Nanobody substitutions against a Chloroflexota LexA-type DNA-binding domain

A small alanine, set in a helix among glutamates, an isoleucine and an arginine, marked this site on a LexA repressor DNA-binding domain-containing protein from Chloroflexota. The structures and binding outcomes below were all computed, with no measurements behind them.

Target: MSYISEMKPETARVLAYLREYVKARNGMAPALNEVSKACYMSINQVRIHLEILEARGFLRREPRRARAIWLIDDADD

Starting nanobody: QVQLQESGGGLVQAGGSLRLSCKASGIILSDFSTTWYRQAPGKERELVALISPLRVIDTVDSVKGRFTISRDNVQNTVYLEMNNLKPEDTAVYYCNALRRGYRERYWGQGTQVTVSS

Co-folded model of the target and the binder:
């Protein structure tokens, strides 16, 4: 909770989109180009935000596999 | 046994500088995201800055341009360089290591930073 309140809006937008997408599709994650289009940012910017989200503990990913993103609900511990 | 040991805190005048260190033993910090948090009395703990294993950095806006996070892999230490310190920066500063993509997480015991006006 506490580090979401200090998250940059662009990073938070990516996280929100990931959560909505995964919920709507029974656990399937978006492709990077879908995130890029939905969040109005380049694919390189998406990769940076995904790295930040992983570092903050909100997700796990395999960068070289399509849709290989798994959300983690409790980033604090 | 895993330990994170913060050091470098202390009392400093407003406008001053401090460099905090988070030295790790029992883990290799380049495999972890390392995050500095701070907590002032009666307030919630807040994220200050993080550095990922690939050195992607995220710094909160309230300290952007004043605080810099870095990692020295040889010393297995993450630093927080704090410049132009303000009384609002007064807090206990903690380092936290989170294993990339996992729930493996370690905390230091904290170091006090006090900025007098």
């Amino acid at each position: 909770m506490s580090y979401i309140s200090e998250m940059k809006p662009e990073t938070a937008r990516v996280l929100a989109y990931l959560r909505e997408y995964v919920k709507a599709r029974n656990g399937m994650a978006p492709a990077l180009n879908e995130v890029s289009k939905a969040c109005y940012m380049s694919i390189n910017q998406v990769r940076i935000h995904l790295e930040i989200l992983e570092a903050r503990g909100f997700l796990r990913r395999e960068p070289r596999r399509a849709r290989a993103i798994w959300l983690i609900d409790d980033a604090d511990d | 046994q895993v330990q994170l040991q913060e050091s470098g805190g202390g009392l400093v005048q407003a406008g001053g500088s401090l460099r905090l260190s988070c030295k790790a033993s029992g883990i290799i910090l380049s495999d972890f995201s390392t995050t500095w948090y701070r907590q002032a009395p009666g307030k919630e703990r807040e994220l200050v800055a993080l550095i990922s294993p690939l050195r992607v950095i995220d710094t909160v806006d309230s300290v952007k341009g004043r605080f810099t996070i870095s990692r020295d892999n040889v010393q297995n230490t993450v630093y927080l360089e704090m410049n132009n310190l303000k009384p609002e920066d007064t807090a206990v500063y903690y380092c936290n290591a989170l294993r990339r993509g996992y729930r493996e997480r370690y905390w230091g015991q904290g170091t006090q930073v006090t900025v007098s006006s």

Numbering runs sequentially along each chain rather than by an antibody scheme, and residues are the nanobody's unless marked as the target's. At the start, S33 in CDR1 and L50 in CDR2 rested against that alanine, target A55. Other CDR2 residues met target K8, E51, I52 and R56, while R100 in CDR3 paired with target E51 and E54. Each round was built on and compared with the reference, meaning the best design so far.

1. S52V and T59Q changed CDR2, where S52 had hydrogen-bonded to target E51 and T59 had made a backbone hydrogen bond with target K8. Predicted affinity declined from the reference, so the starting design stayed. The variant could not be placed reliably. Valine's lack of a hydroxyl was a plausible cause, but the substitutions were not separated.

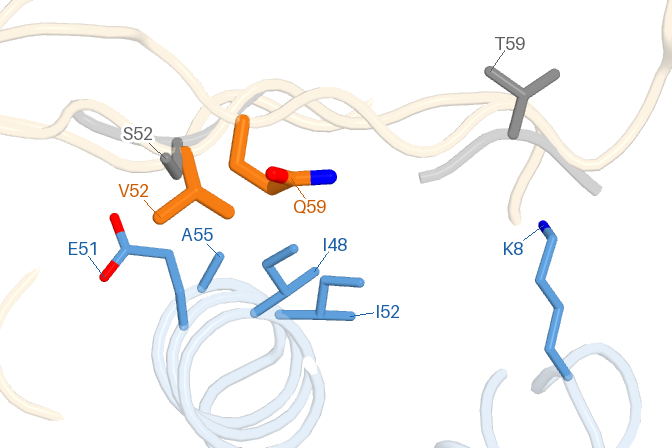
S52V and T59Q laid onto the earlier pose, with old side chains gray, new ones orange, and target K8, I48, E51, I52 and A55 blue. The close-ups each come from a single predicted structure, whose polar contacts are dashed; some don't hold up in repeat predictions, and the text doesn't count them.

2. S52T replaced the same serine, the hydrogen-bond partner of target E51. On this prediction, binding became stronger, and the variant became the reference. T52 kept the bond and the packing, and S62 gained a backbone hydrogen bond with target E6. Threonine may have held the hydroxyl more firmly in place through its branched side chain.

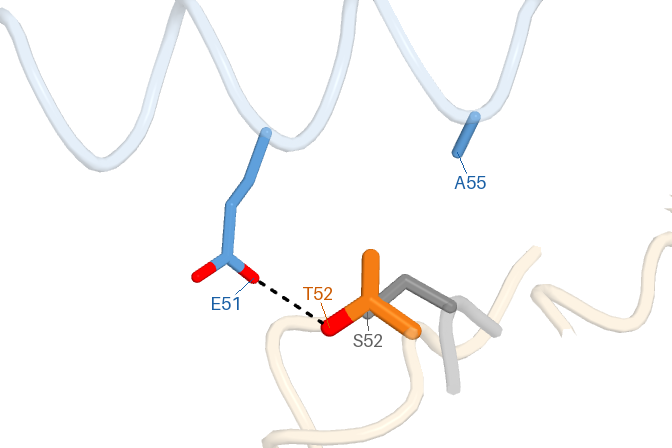
S52T beside target E51 and A55.

3. L54R put a positive charge where a CDR2 leucine had leaned against target E51. The computed outcome for engagement of the target was essentially no change, and L54 stayed. Arginine kept the contact and added a salt bridge to that glutamate, a gain perhaps offset by the cost of desolvating and ordering a long side chain.

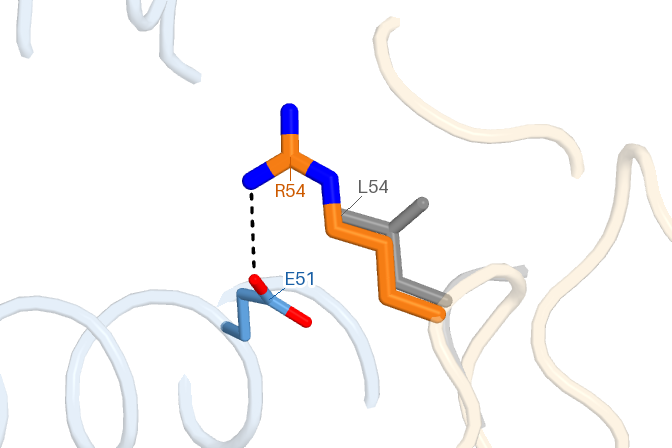
L54R beside target E51.

4. S33L enlarged the CDR1 serine lying against target A55. Predicted affinity fell far below the reference, and S33 was retained. No dependable binding mode emerged, suggesting that leucine needed more room than this close approach to the helix allowed.

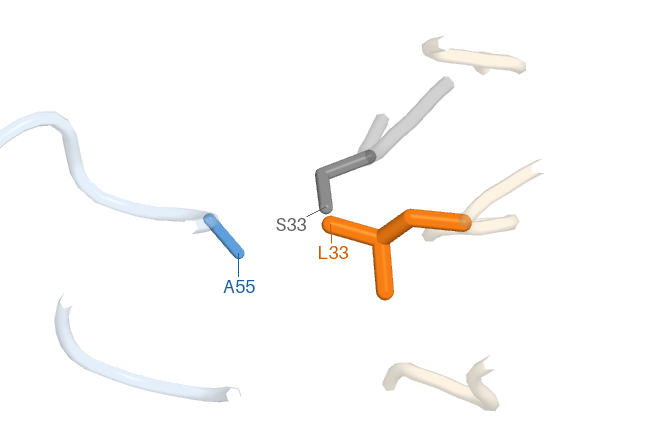
S33L next to target A55.

5. T35K and R103Y came together. T35 in CDR1 had only grazed target A55, and R103 in CDR3 had made no lasting contact. The pair was predicted to strengthen binding, and both entered the reference. K35 hydrogen-bonded to the backbone of target A55, while Y103 brushed target I72. Y37 settled against target D77 and L50 against target R56, though D58 lost its salt bridge to target R56 and S62 its bond to target E6. Lysine's reach may have helped, but this round could not divide the credit.

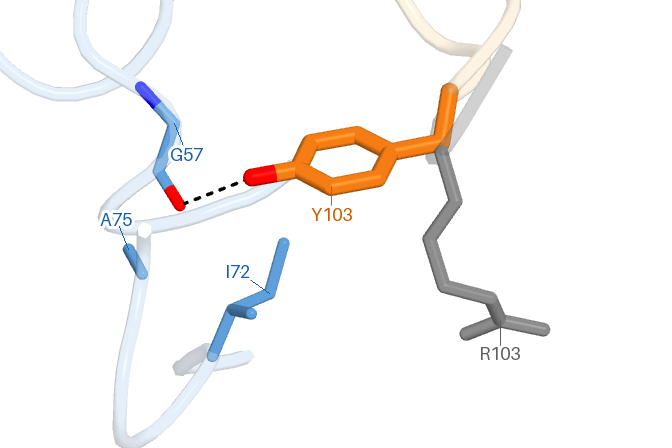
R103Y with target G57, I72 and A75.

6. L50I and D58Y altered CDR2, where L50 had touched target A55 and R56, and D58 had paired with target K8 while resting on target I52. The modelled outcome was a large loss of engagement, and neither was kept. The complex had no convincing arrangement. The lost charge, tyrosine's bulk or isoleucine's different branching could each have been responsible.

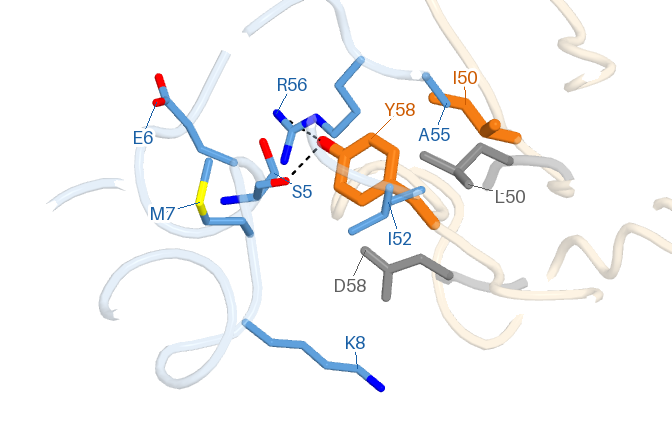
L50I and D58Y among target S5, E6, M7, K8, I52, A55 and R56.

7. L54R, now on the reference carrying K35 and Y103, again replaced the leucine against target E51. Predicted affinity declined steeply, so L54 remained. R54 formed its salt bridge to target E51 while R100 lost its own, and D58 regained target R56. The arginines may have competed for the glutamate, although the contacts did not clearly explain so large a departure from round 3.

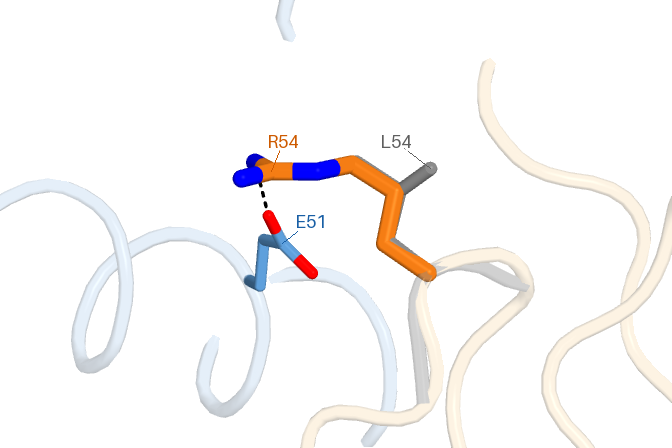
L54R shown with target E51.

8. V56N put a polar amide in place of the CDR2 valine nestled against target E51 and I52. By this prediction, binding became much weaker, and valine stayed. The nanobody's placement turned uncertain, possibly because asparagine made a poor partner for the target's hydrophobic isoleucine.

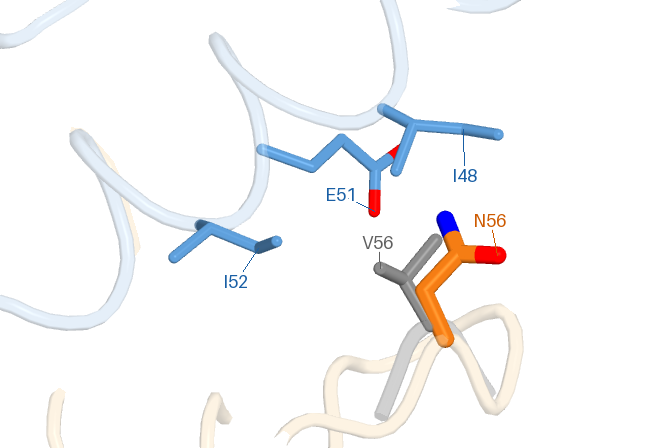
V56N overlaid on the earlier pose, with target I48, E51 and I52.

9. L50Y brought an aromatic ring to the leucine position touching target A55 and R56. The computed result for engagement was a heavy loss, leaving the reference unchanged. No trustworthy pose was found. A longer, rigid side chain probably could not fit where leucine had lain against the helix.

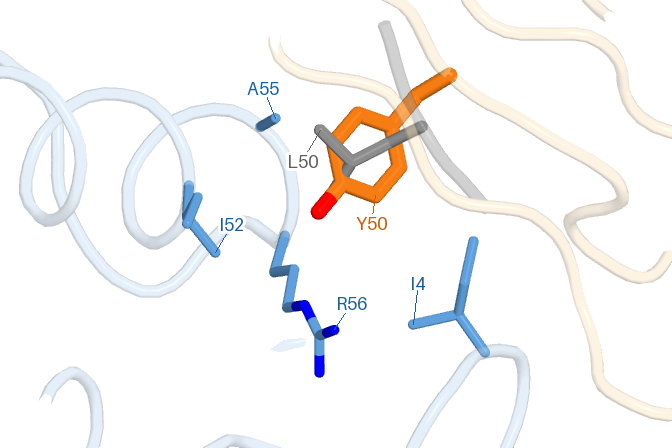
L50Y with target I4, I52, A55 and R56.

10. D58Q neutralized and lengthened the aspartate that had paired with target K8 and touched target I52. Predicted affinity dropped far below the reference, and D58 stayed. Glutamine hydrogen-bonded to target R56 instead, K64 came near the like-charged target K8, and Y37 left target D77. The acid had probably both anchored the target lysine and offset nearby positive charge.

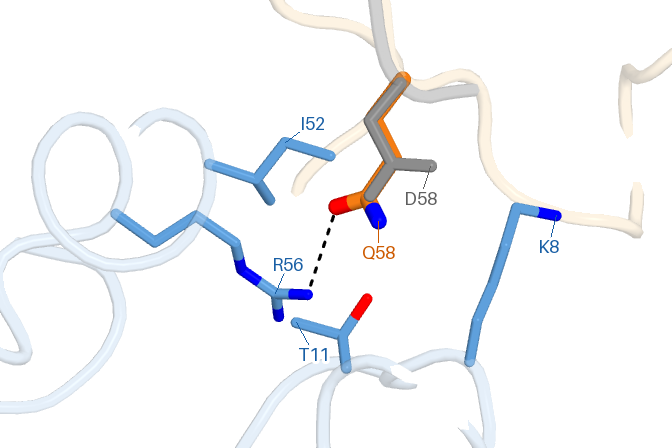
D58Q with target K8, T11, I52 and R56.

11. V56H placed an imidazole where valine had contacted target E51 and I52. Binding was predicted to be much weaker, and the substitution was dropped. H56 hydrogen-bonded to target E51 and lay against target I48 rather than I52. D58 regained target R56, while Y37 lost target D77. As with asparagine, a polar group seemed a poor exchange for valine's compact hydrophobic fit.

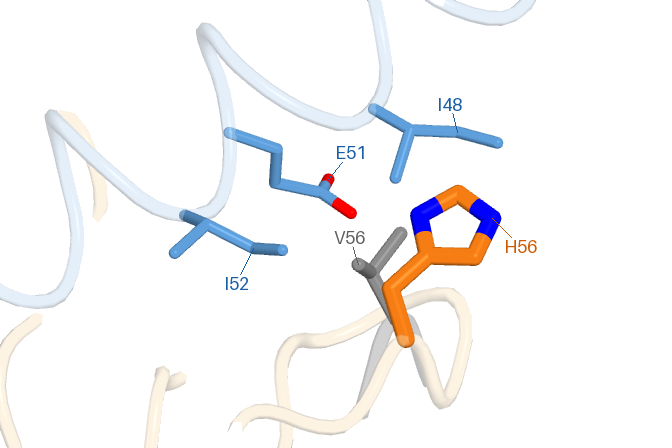
V56H beside target I48, E51 and I52.

12. T52H replaced the threonine that had touched and hydrogen-bonded to target E51. The modelled effect on engagement was a large loss, so T52 remained. The variant had no well-defined pose. Histidine can donate a hydrogen bond, but its ring was probably too large for a spot suited to a short hydroxyl side chain.

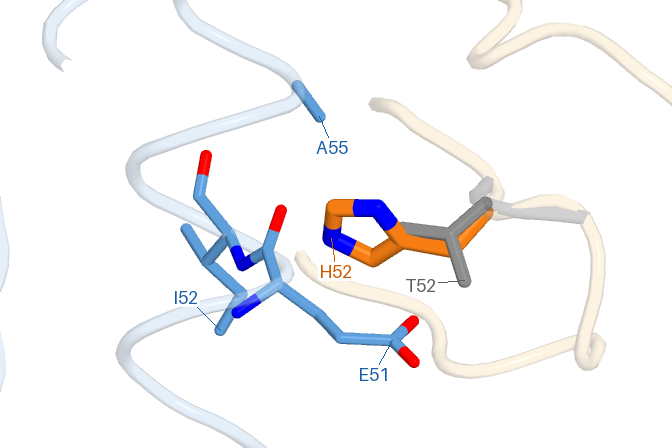
T52H laid onto the earlier pose, with target E51, I52 and A55.

13. L54R and R55G changed CDR2 neighbours, of which L54 had touched target E51 and R55 had lacked a regular partner. Predicted affinity stayed about level with the reference, and neither was adopted. R54 paired with target E51, which lost its packing with V56 and its salt bridge with R100, while G55 made no lasting contact. Compared with round 7, removing R55 apparently made R54 tolerable, perhaps by easing charge crowding or loop strain.

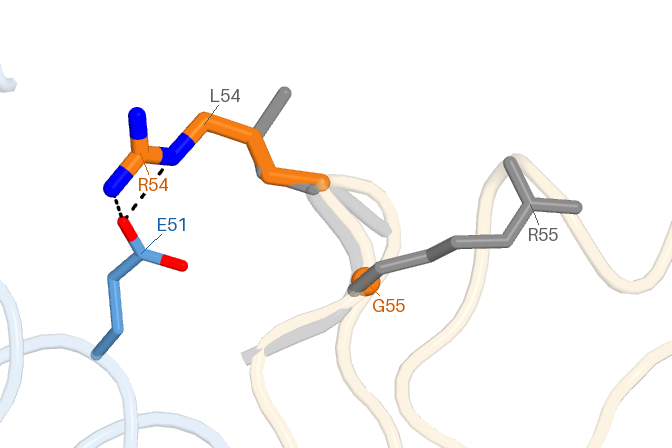
L54R and R55G near target E51.

14. L98F enlarged a CDR3 leucine that had rested on target A55. On this prediction, binding weakened greatly, and L98 was kept. Phenylalanine only skimmed target E54 and A55, although D58 recovered its salt bridge with target R56. The flat ring seemingly could not reproduce leucine's close fit.

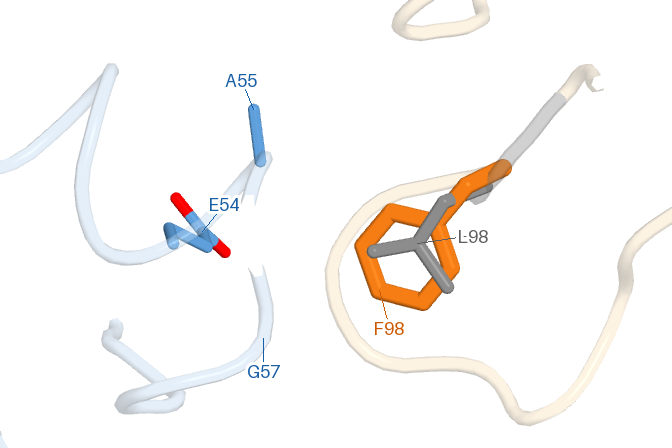
L98F with target E54, A55 and G57.

15. Y102T shrank a CDR3 residue that had made no persistent contact with the target. The computed outcome for engagement was a large improvement, and T102 joined the reference. It made no lasting contact either, but neighbouring Y103 now lay against target E54 and hydrogen-bonded to it and to the backbone of target R61. R100 lost its salt bridge with target E51 but also escaped the like charge of target R61. The benefit was probably indirect, through a rearranged loop.

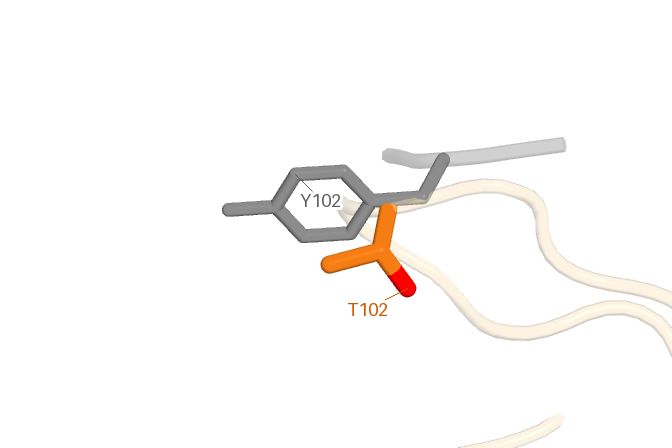
Y102T, with no target residue near enough to be drawn.

16. K35F removed the amine that had bonded to the backbone of target A55. Predicted affinity declined sharply from the reference, and lysine stayed. F35 pressed against that alanine, while S33 lost its contact there, Y37 left target D77, and L47 lost a backbone hydrogen bond with target S5. V56 reached target I48 and D58 target R56, but K64 neared the like-charged target K8. The ring likely shifted the interface as well as forfeiting lysine's bond.

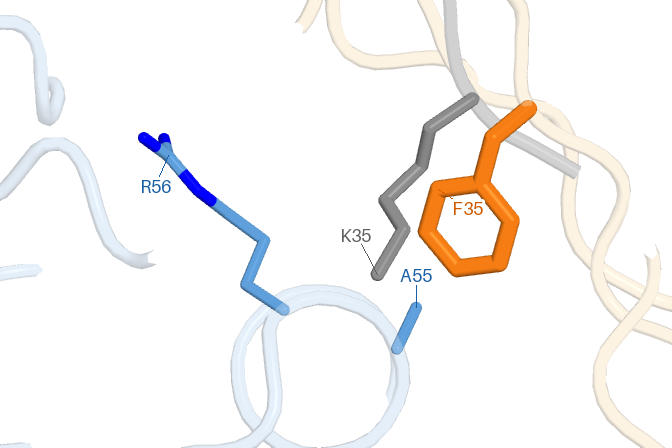
K35F beside target A55 and R56.

17. R55G and Y103R were combined. R55 had no regular partner, whereas Y103 had engaged target E54, R60 and the backbone of R61. The pair was predicted to weaken binding and was not kept. Neither new residue held on to the target, and L98 lost target A55, although G101 gained a backbone hydrogen bond with target E54. Losing the tyrosine's contacts was a possible cause, which this round alone could not establish.

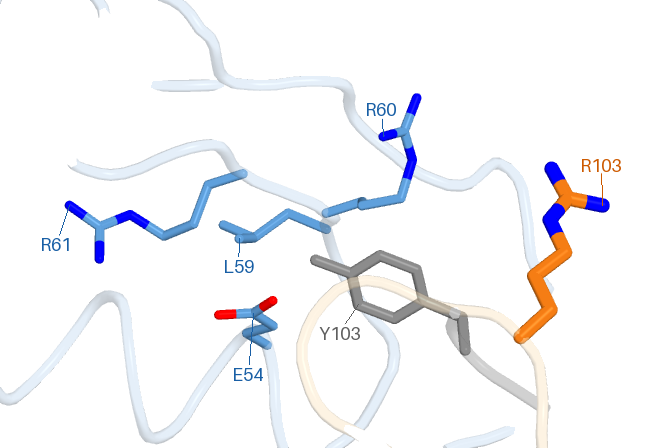
Y103R with target E54, L59, R60 and R61.

18. K35I put a branched hydrocarbon in place of the lysine bonded to the backbone of target A55. The modelled outcome was a severe loss of engagement, and K35 remained. No reliable complex emerged. Together with K35F, this suggested that the position needed a long hydrogen-bond donor more than hydrophobic bulk.

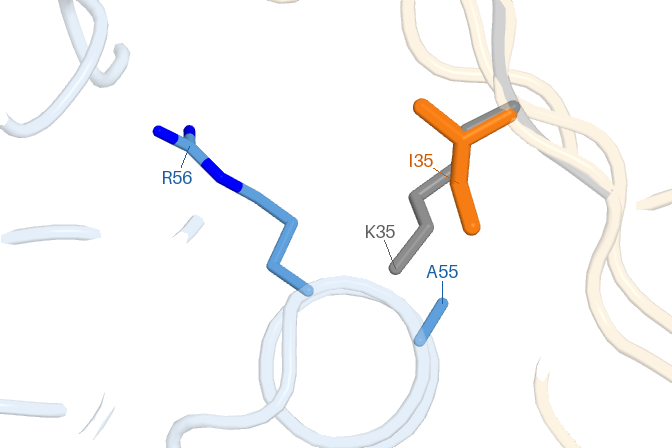
K35I overlaid on the earlier pose, with target A55 and R56.

19. Y103R alone replaced the tyrosine contacting target E54, R60 and R61. Predicted affinity declined from the reference, which kept Y103. The contact changes matched round 17, so R55G was not needed to produce them. Arginine might have paired with target E54 but found no stable partner, perhaps because target R60 and R61 repelled it.

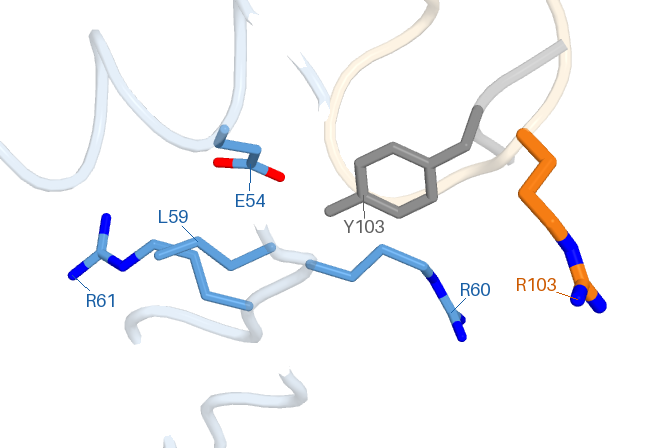
Y103R alongside target E54, L59, R60 and R61.

The best design came from round 15 and carried T35K, S52T, Y102T and R103Y. It was predicted to bind far better than the start, with a confidently modelled interface.

Final nanobody: QVQLQESGGGLVQAGGSLRLSCKASGIILSDFSTKWYRQAPGKERELVALITPLRVIDTVDSVKGRFTISRDNVQNTVYLEMNNLKPEDTAVYYCNALRRGTYERYWGQGTQVTVSS

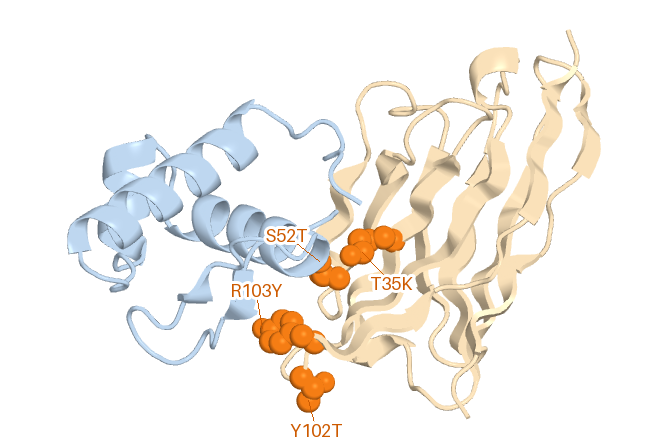
The whole final complex, with the target pale blue, the nanobody pale orange and the side chains that differ from the start as orange spheres.

Against this target, the predictions favored a close fit of modest side chains around target I52 and A55: a small residue at binder position 33, leucines at 50 and 98, and valine at 56. Around that patch they favored well-placed polar groups, with threonine at 52 for target E51, lysine at 35 for the backbone of target A55, and aspartate at 58 for target K8. Tyrosine at 103 engaged target E54, R60 and R61 when threonine sat beside it at 102. Framework residues Y37, E44, L47 and D61 also made contact but were never varied.

The changes to avoid, on these predictions, were extra bulk at 33, 50, 52 or 98, polar replacements at 56, hydrophobic ones at 35, loss of the acid at 58, and arginine at 103. Arginine at 54 offered a tempting salt bridge to target E51, but it never improved predicted binding.